Reading the interface between a nanobody and an HPt domain

The target, an HPt domain-containing protein from a Chitinophagaceae bacterium: MSYNFNPRIDRDFIISMYEEDYPYIAEVFSTTYNQLEPELQLLKQTYFKNDLEATRRLVHKLKPAYGFVGLKEIEALCQDFENRCQTATTTSDLSASFHALMPALEEGCDIIKQEIEKLTAYKP

The starting nanobody: QVQLQESGGGLVQAGGSLRLSCAASGRTISTYDMGWFRQAPGKEREFVAAISRRGDRTKYVDSVKGRFTISRDNSKNTVYLEMNSLKPEDTAVYYCGASWLHVVNSGKAEDYDYWGQGTQVTVSS

Folding the sequences together gives this model.
Amino acid sequence: MSYNFNPRIDRDFIISMYEEDYPYIAEVFSTTYNQLEPELQLLKQTYFKNDLEATRRLVHKLKPAYGFVGLKEIEALCQDFENRCQTATTTSDLSASFHALMPALEEGCDIIKQEIEKLTAYKP
Amino acid sequence: QVQLQESGGGLVQAGGSLRLSCAASGRTISTYDMGWFRQAPGKEREFVAAISRRGDRTKYVDSVKGRFTISRDNSKNTVYLEMNSLKPEDTAVYYCGASWLHVVNSGKAEDYDYWGQGTQVTVSS
Repeated sequence: MSYNFNPRIDRDFIISMYEEDYPYIAEVFSTTYNQLEPELQLLKQTYFKNDLEATRRLVHKLKPAYGFVGLKEIEALCQDFENRCQTATTTSDLSASFHALMPALEEGCDIIKQEIEKLTAYKP
Repeated sequence: QVQLQESGGGLVQAGGSLRLSCAASGRTISTYDMGWFRQAPGKEREFVAAISRRGDRTKYVDSVKGRFTISRDNSKNTVYLEMNSLKPEDTAVYYCGASWLHVVNSGKAEDYDYWGQGTQVTVSS
């Protein structure tokens, strides 16, 4: 029985990067989840301390992490936020973008967590 | 922050061997995937080899398969590239890179977060 990823996850990317090595894919997802969770808390703190450059650097770091678990739409939202940082002078210039981005990042973590459970239960 | 320093480059005749080292400081590399890239004058930085943080997965560019071996010793916080049967076309500056992501099969320099300053390898015919 074949494994079915959450439809938000780019299956073709996952297979191209990790083949059908599902134990390794589970490791990738678990490691990524554990790395992302504290970074999201730090991102919130950094943004609300008005540190624009540190906020941009954190989003830059998070961006490929979501991409490497196949969450390409969330990766693109990170890229759009980084692009807006180029014209911002303070974090308040980014308020609408940040308040759209943060829930998407949190949802991405939930998707990853649910996928870890599915991957761990998968018997080919 | 991870700081990376390559060493072991030099001048060698075709068919010869070199061993490159990439010593890390600031943080342990045990949670980083590591890679070697190279850049010849006038060319883009090219993927050479990568190794997973556990050391159990490796990837090589086809042109070096069977000749180069990447390895790591996490207790010494160091990554190695053993280069055998060297060819003039292997001449380049070799860079060590580190990524917190699982990049063994990526092959792309932009997926690495930290870089050393490079070590020159020159292979004379």

The site is mostly helical. It includes an acidic and aromatic stretch (target D21, Y24, E27), neighboring M17, and a nonpolar patch (target P64, A65, F68). The binder approaches with CDR2, carrying R54 and R57, and CDR3, carrying positions 100 to 111. Numbering is sequential along each chain, not by an antibody scheme. All structures and binding outcomes here are computed, and none has been measured.

Each candidate mutates the current lead, initially the starting nanobody, and is compared with it. Mutations always refer to the binder.

If the binder takes on R57T, its engagement with the target will likely be impaired. Arginine forms a salt bridge with target D21 and lies against Y24. Short, neutral threonine keeps neither contact, and the binder docks differently.

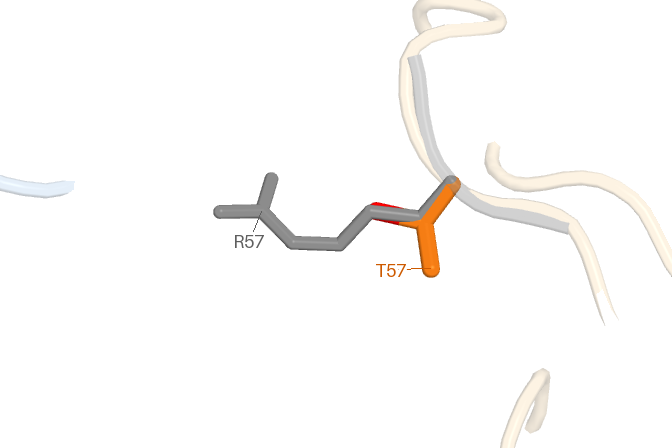
R57T, with the old binder overlaid on the new pose and no target residue near enough to draw; close-ups show old side chains gray, new ones orange and target residues blue. Only one of the repeated predictions is pictured each time, with dashes for its possible hydrogen bonds; some don't hold up in repeat predictions, and the text doesn't count them.

Swap in N105G+S106T and the binder ends up weaker in the prediction. N105 rests against target M17 and hydrogen-bonds to its backbone, whereas glycine only grazes it. Threonine keeps the serine's contact with M17 and adds target F68, but this apparently does not compensate.

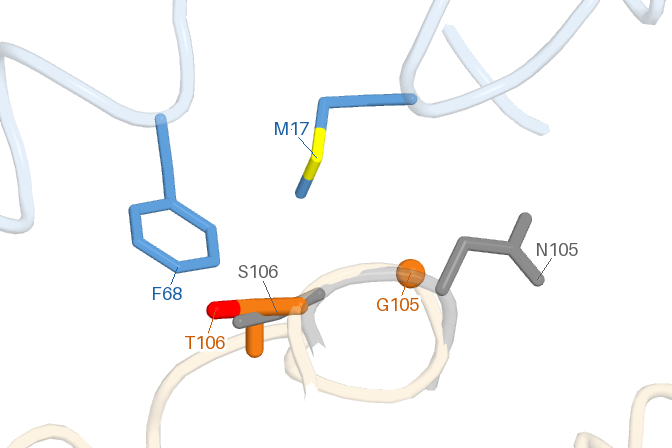
N105G+S106T beside target M17 and F68.

With W100E+S106I, the binder likely ranks far below the current lead. Glutamate trades tryptophan's packing against target Q35, K61 and A65 for a salt bridge to K61, while isoleucine touches M17 and F68. Burying part of a charge may cost more than the bridge repays, though either mutation could be responsible.

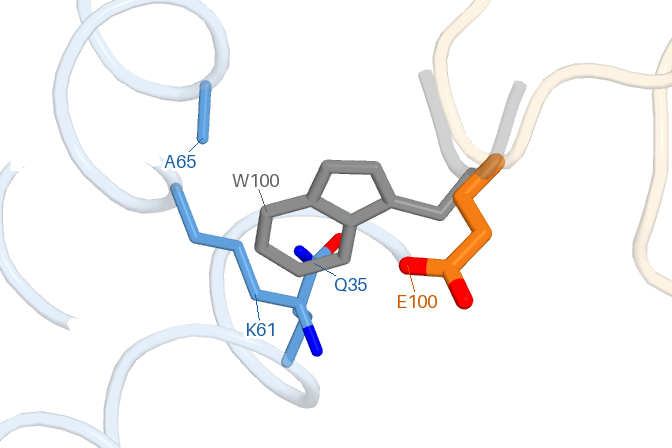
W100E with target Q35, K61 and A65.

As for R57F+H102Y, the binder is predicted to hold the target far more loosely. No reliable pose emerges, so the new contacts are unknown. Phenylalanine cannot pair with target D21, and tyrosine enlarges the ring that lay against Y24, V28 and T31.

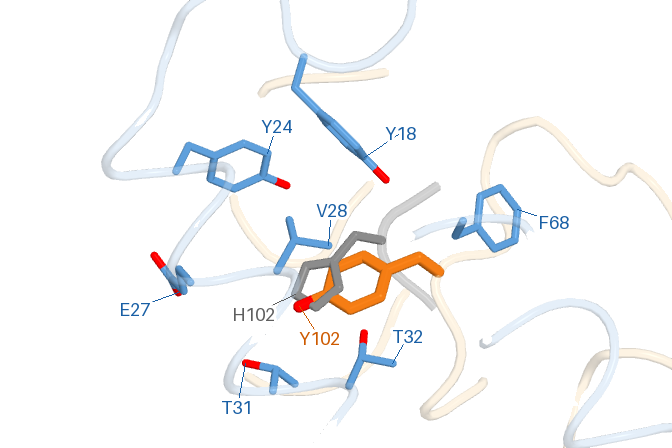
H102Y among target residues including Y24, V28 and T31.

If the binder takes on R57Q+N105Q, its engagement is expected to suffer. The pose shifts, and neither glutamine finds a lasting partner. Both are polar, but one lacks the charge for target D21 and the other may be too long for the hydrogen bond to M17.

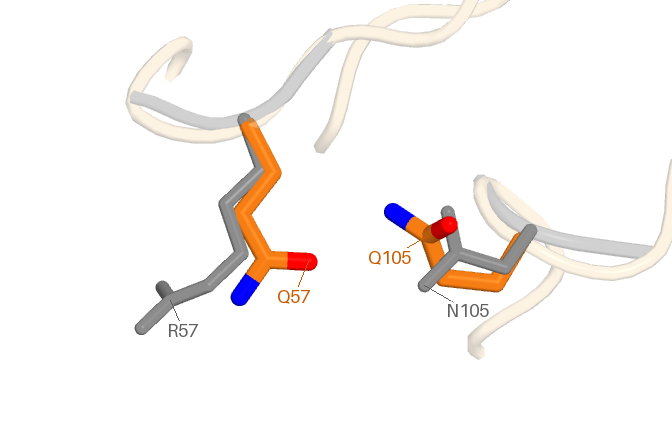
R57Q+N105Q, with the old binder overlaid on the new pose and no target residue within drawing range.

Swap in L101A and we get a weaker predicted binder. Leucine covers target P64, A65 and F68, and alanine reaches only P64 and F68. A lone methyl group probably buries too little of this nonpolar patch.

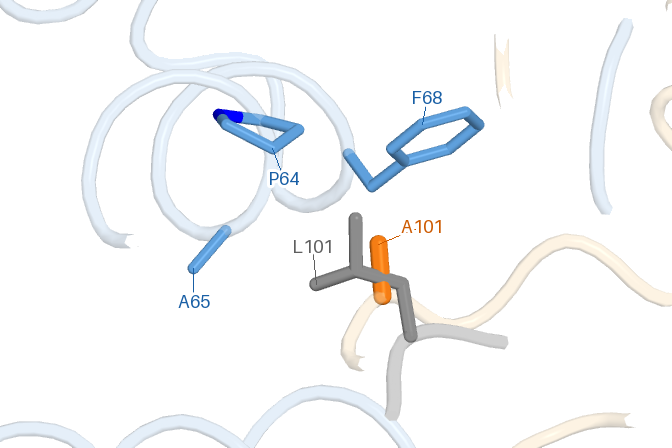
L101A against target P64, A65 and F68.

With R53G, the binder likely falls far below the current lead, and its placement becomes uncertain. This CDR2 arginine only brushes target T31 and Q35, so its contacts do not explain the loss. Glycine may leave the loop too flexible.

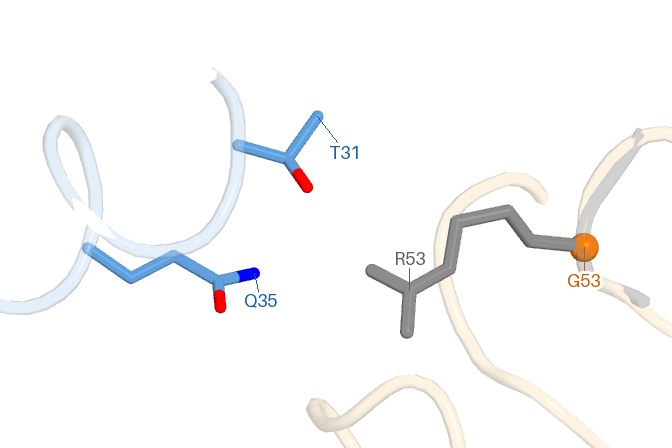
R53G near target T31 and Q35.

W100H is predicted to make the binder grip more tightly, and it becomes the current lead. Tryptophan lay against target Q35, K61 and A65, while histidine merely skims Q35. The contacts do not account for the gain, though a smaller ring might let CDR3 settle more comfortably.

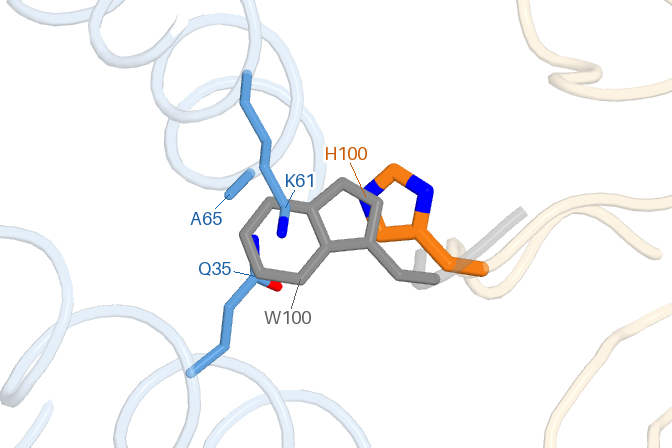
W100H with target Q35, K61 and A65.

If the binder takes on L101G+N105Y, its engagement will likely weaken. Tyrosine leaves target M17 for Y18, E19, D21 and Y24, hydrogen-bonding to D21. Binder D33 and V104 also reach target Y24, and binder K59 pairs with target E19. But glycine gives up target P64 and F68, and binder V103 and D111 lose F68 too. The new contacts seem a poor exchange for the nonpolar patch.

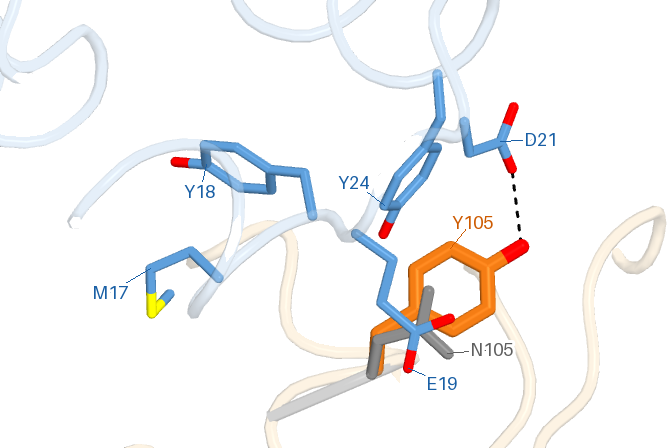
N105Y with target M17, Y18, E19, D21 and Y24, the old binder overlaid on the new pose.

Swap in N105F and the modelled binder ends up weaker. The ring touches target M17, Y18 and Y24 but cannot make asparagine's hydrogen bond to the M17 backbone. Every replacement so far loses that bond, and this single mutation suggests it is worth more than extra packing.

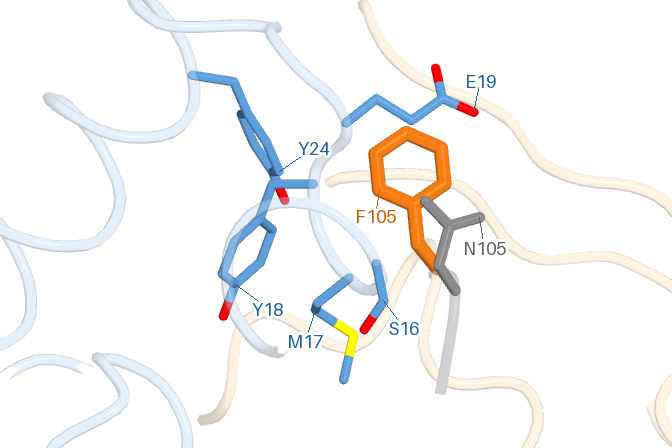
N105F among target residues including M17, Y18 and Y24.

With R54S+D111Y, the binder is expected to rank far below the current lead. Serine drops the salt bridge to target E27, while tyrosine touches target F68, as aspartate already did. The lost charge pair is the more visible explanation, but the mutations are not tested separately.

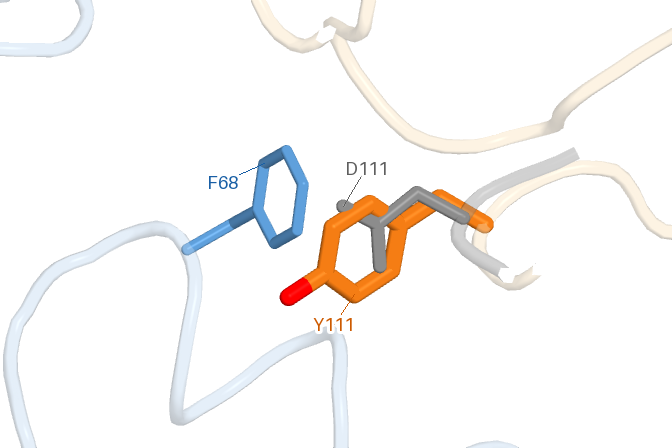
D111Y beside target F68.

As for R57Y, the prediction is much looser binding. Tyrosine still lies against target Y24 and hydrogen-bonds to D21, although binder S106 slips off target M17. A neutral hydrogen bond appears unable to replace the salt bridge, which fits the other uncharged replacements here.

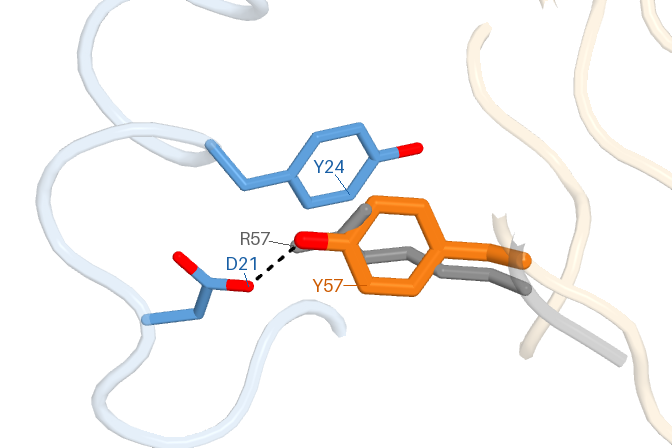
R57Y with target D21 and Y24.

If the binder takes on D33N+S106I, its engagement will likely be severely impaired. D33 in CDR1 only grazed target Y24, and S106 sat against M17. Removing a charge or adding bulk could disturb the loops, but without a trustworthy pose we cannot tell.

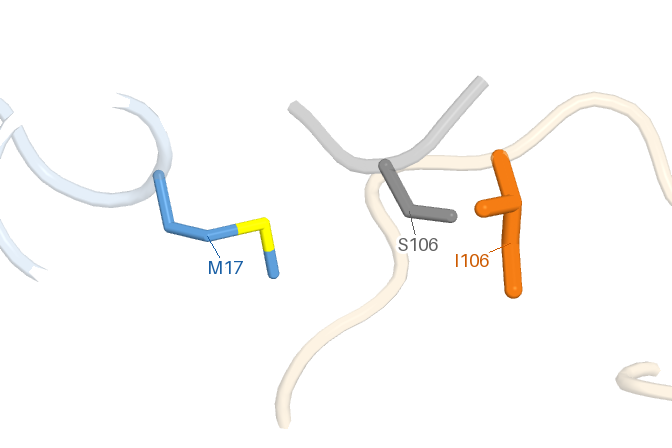
S106I beside target M17.

Swap in R57K+H102F and the binder comes out stronger in the prediction, so both mutations join W100H in the current lead. Lysine preserves the salt bridge to target D21 and the contact with Y24. Phenylalanine keeps histidine's contacts with target Y24, V28 and T31 and adds E27, while binder S106 eases away from target M17. A nonpolar ring plausibly suits this helix face, but neither mutation can be credited alone.

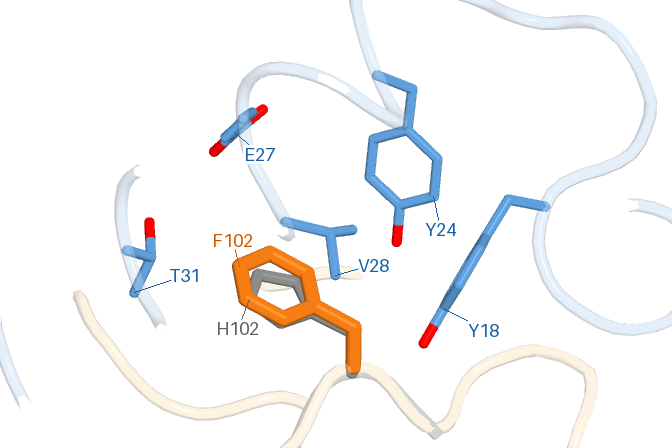
H102F with target Y18, Y24, E27, V28 and T31.

With S106D, the binder likely ranks far below the current lead. Serine had only a glancing contact with target M17; aspartate holds none, and the binder reorients. A negative charge may be unwelcome near methionine and the target's acidic E19 and D21.

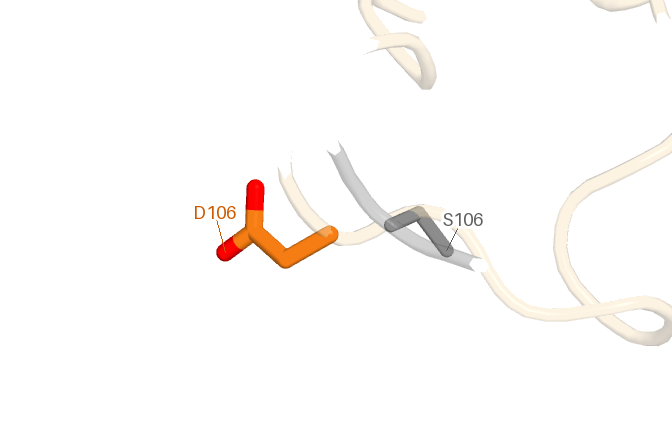
S106D, with the old binder overlaid on the new pose and no target residue close enough to show.

H100Y+F102D is predicted to loosen binding greatly. In an altered pose, tyrosine meets target T32, Q35 and A65 and hydrogen-bonds to E39. Aspartate abandons target Y24, E27, V28 and T31 and just brushes F68. Putting an acid where a ring covered nonpolar surface, next to E27, is a plausible cause, though tyrosine may contribute.

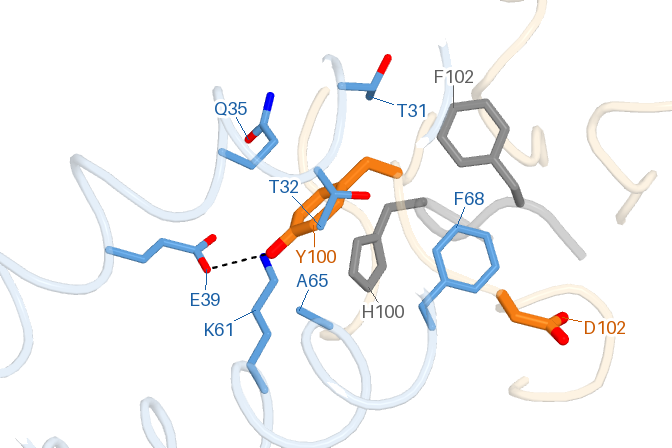
H100Y+F102D with target residues including T31, T32, Q35, E39 and F68.

If the binder takes on D33E+V103I, its engagement is expected to drop sharply. Each side chain grows by just one carbon, at positions that grazed target Y24 and rested against F68, respectively. Space may be tight, but the docking is too uncertain to show a cause.

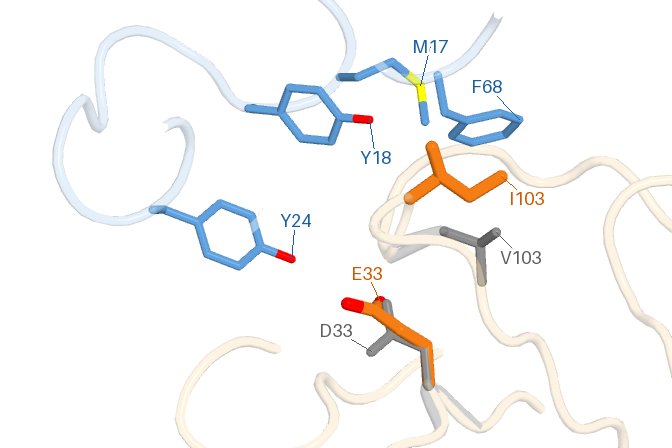
D33E+V103I overlaid on the earlier pose, with target M17, Y18, Y24 and F68.

Swap in L101V+S106A and the predicted binder ends up far weaker, with no dependable placement. Valine has less reach than the leucine that covered target P64 and F68, and alanine removes a hydroxyl near M17. Either could matter, although the result agrees with the earlier shortenings of L101.

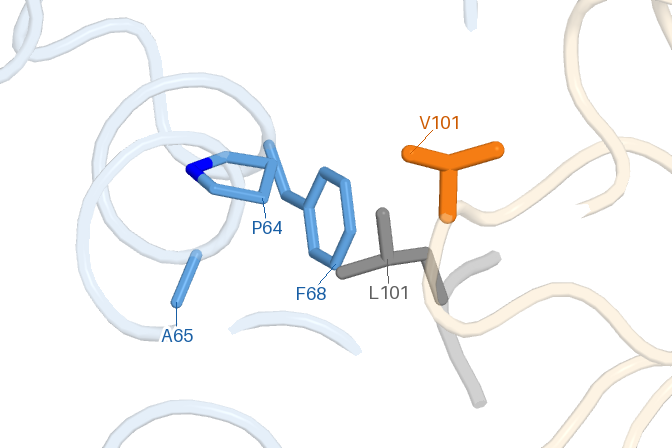
L101V with target P64, A65 and F68.

The best design overall is R57K+W100H+H102F, which is predicted to bind far better than the starting nanobody and has a confidently modelled interface.

Its sequence: QVQLQESGGGLVQAGGSLRLSCAASGRTISTYDMGWFRQAPGKEREFVAAISRRGDKTKYVDSVKGRFTISRDNSKNTVYLEMNSLKPEDTAVYYCGASHLFVVNSGKAEDYDYWGQGTQVTVSS

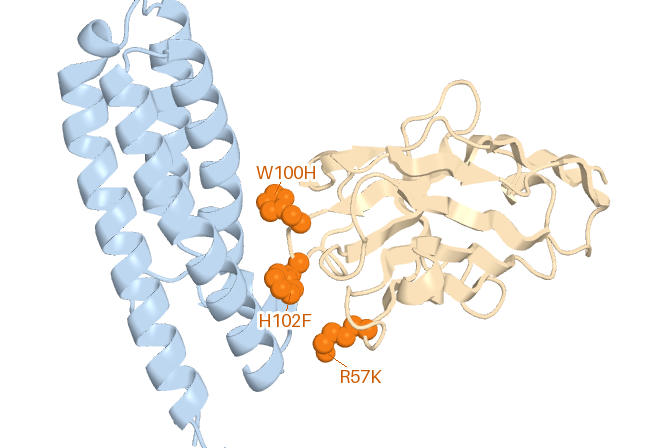
The final complex, with the target pale blue, the binder pale orange and the side chains changed from the start as orange spheres.

For this target, the predictions favor positive charges in CDR2: arginine at 54 facing target E27, and lysine or arginine at 57 facing target D21 and Y24. In CDR3 they favor leucine at 101 over target P64 and F68, with binder V103 and D111 also meeting F68. The best design puts phenylalanine at 102 against the target's Y24 to T31 helix face and keeps asparagine at 105 for the backbone of target M17. At 100, histidine is preferred to tryptophan despite touching less.

The predictions argue against neutralizing 57, shortening 101, replacing N105 with a ring, or placing an acid at 106. Acids at 100 and 102 also fare badly, though only in paired mutations. Binder R53 and S106, and possibly D33, are best kept, since a residue that hardly touches the target may still support the loops that do.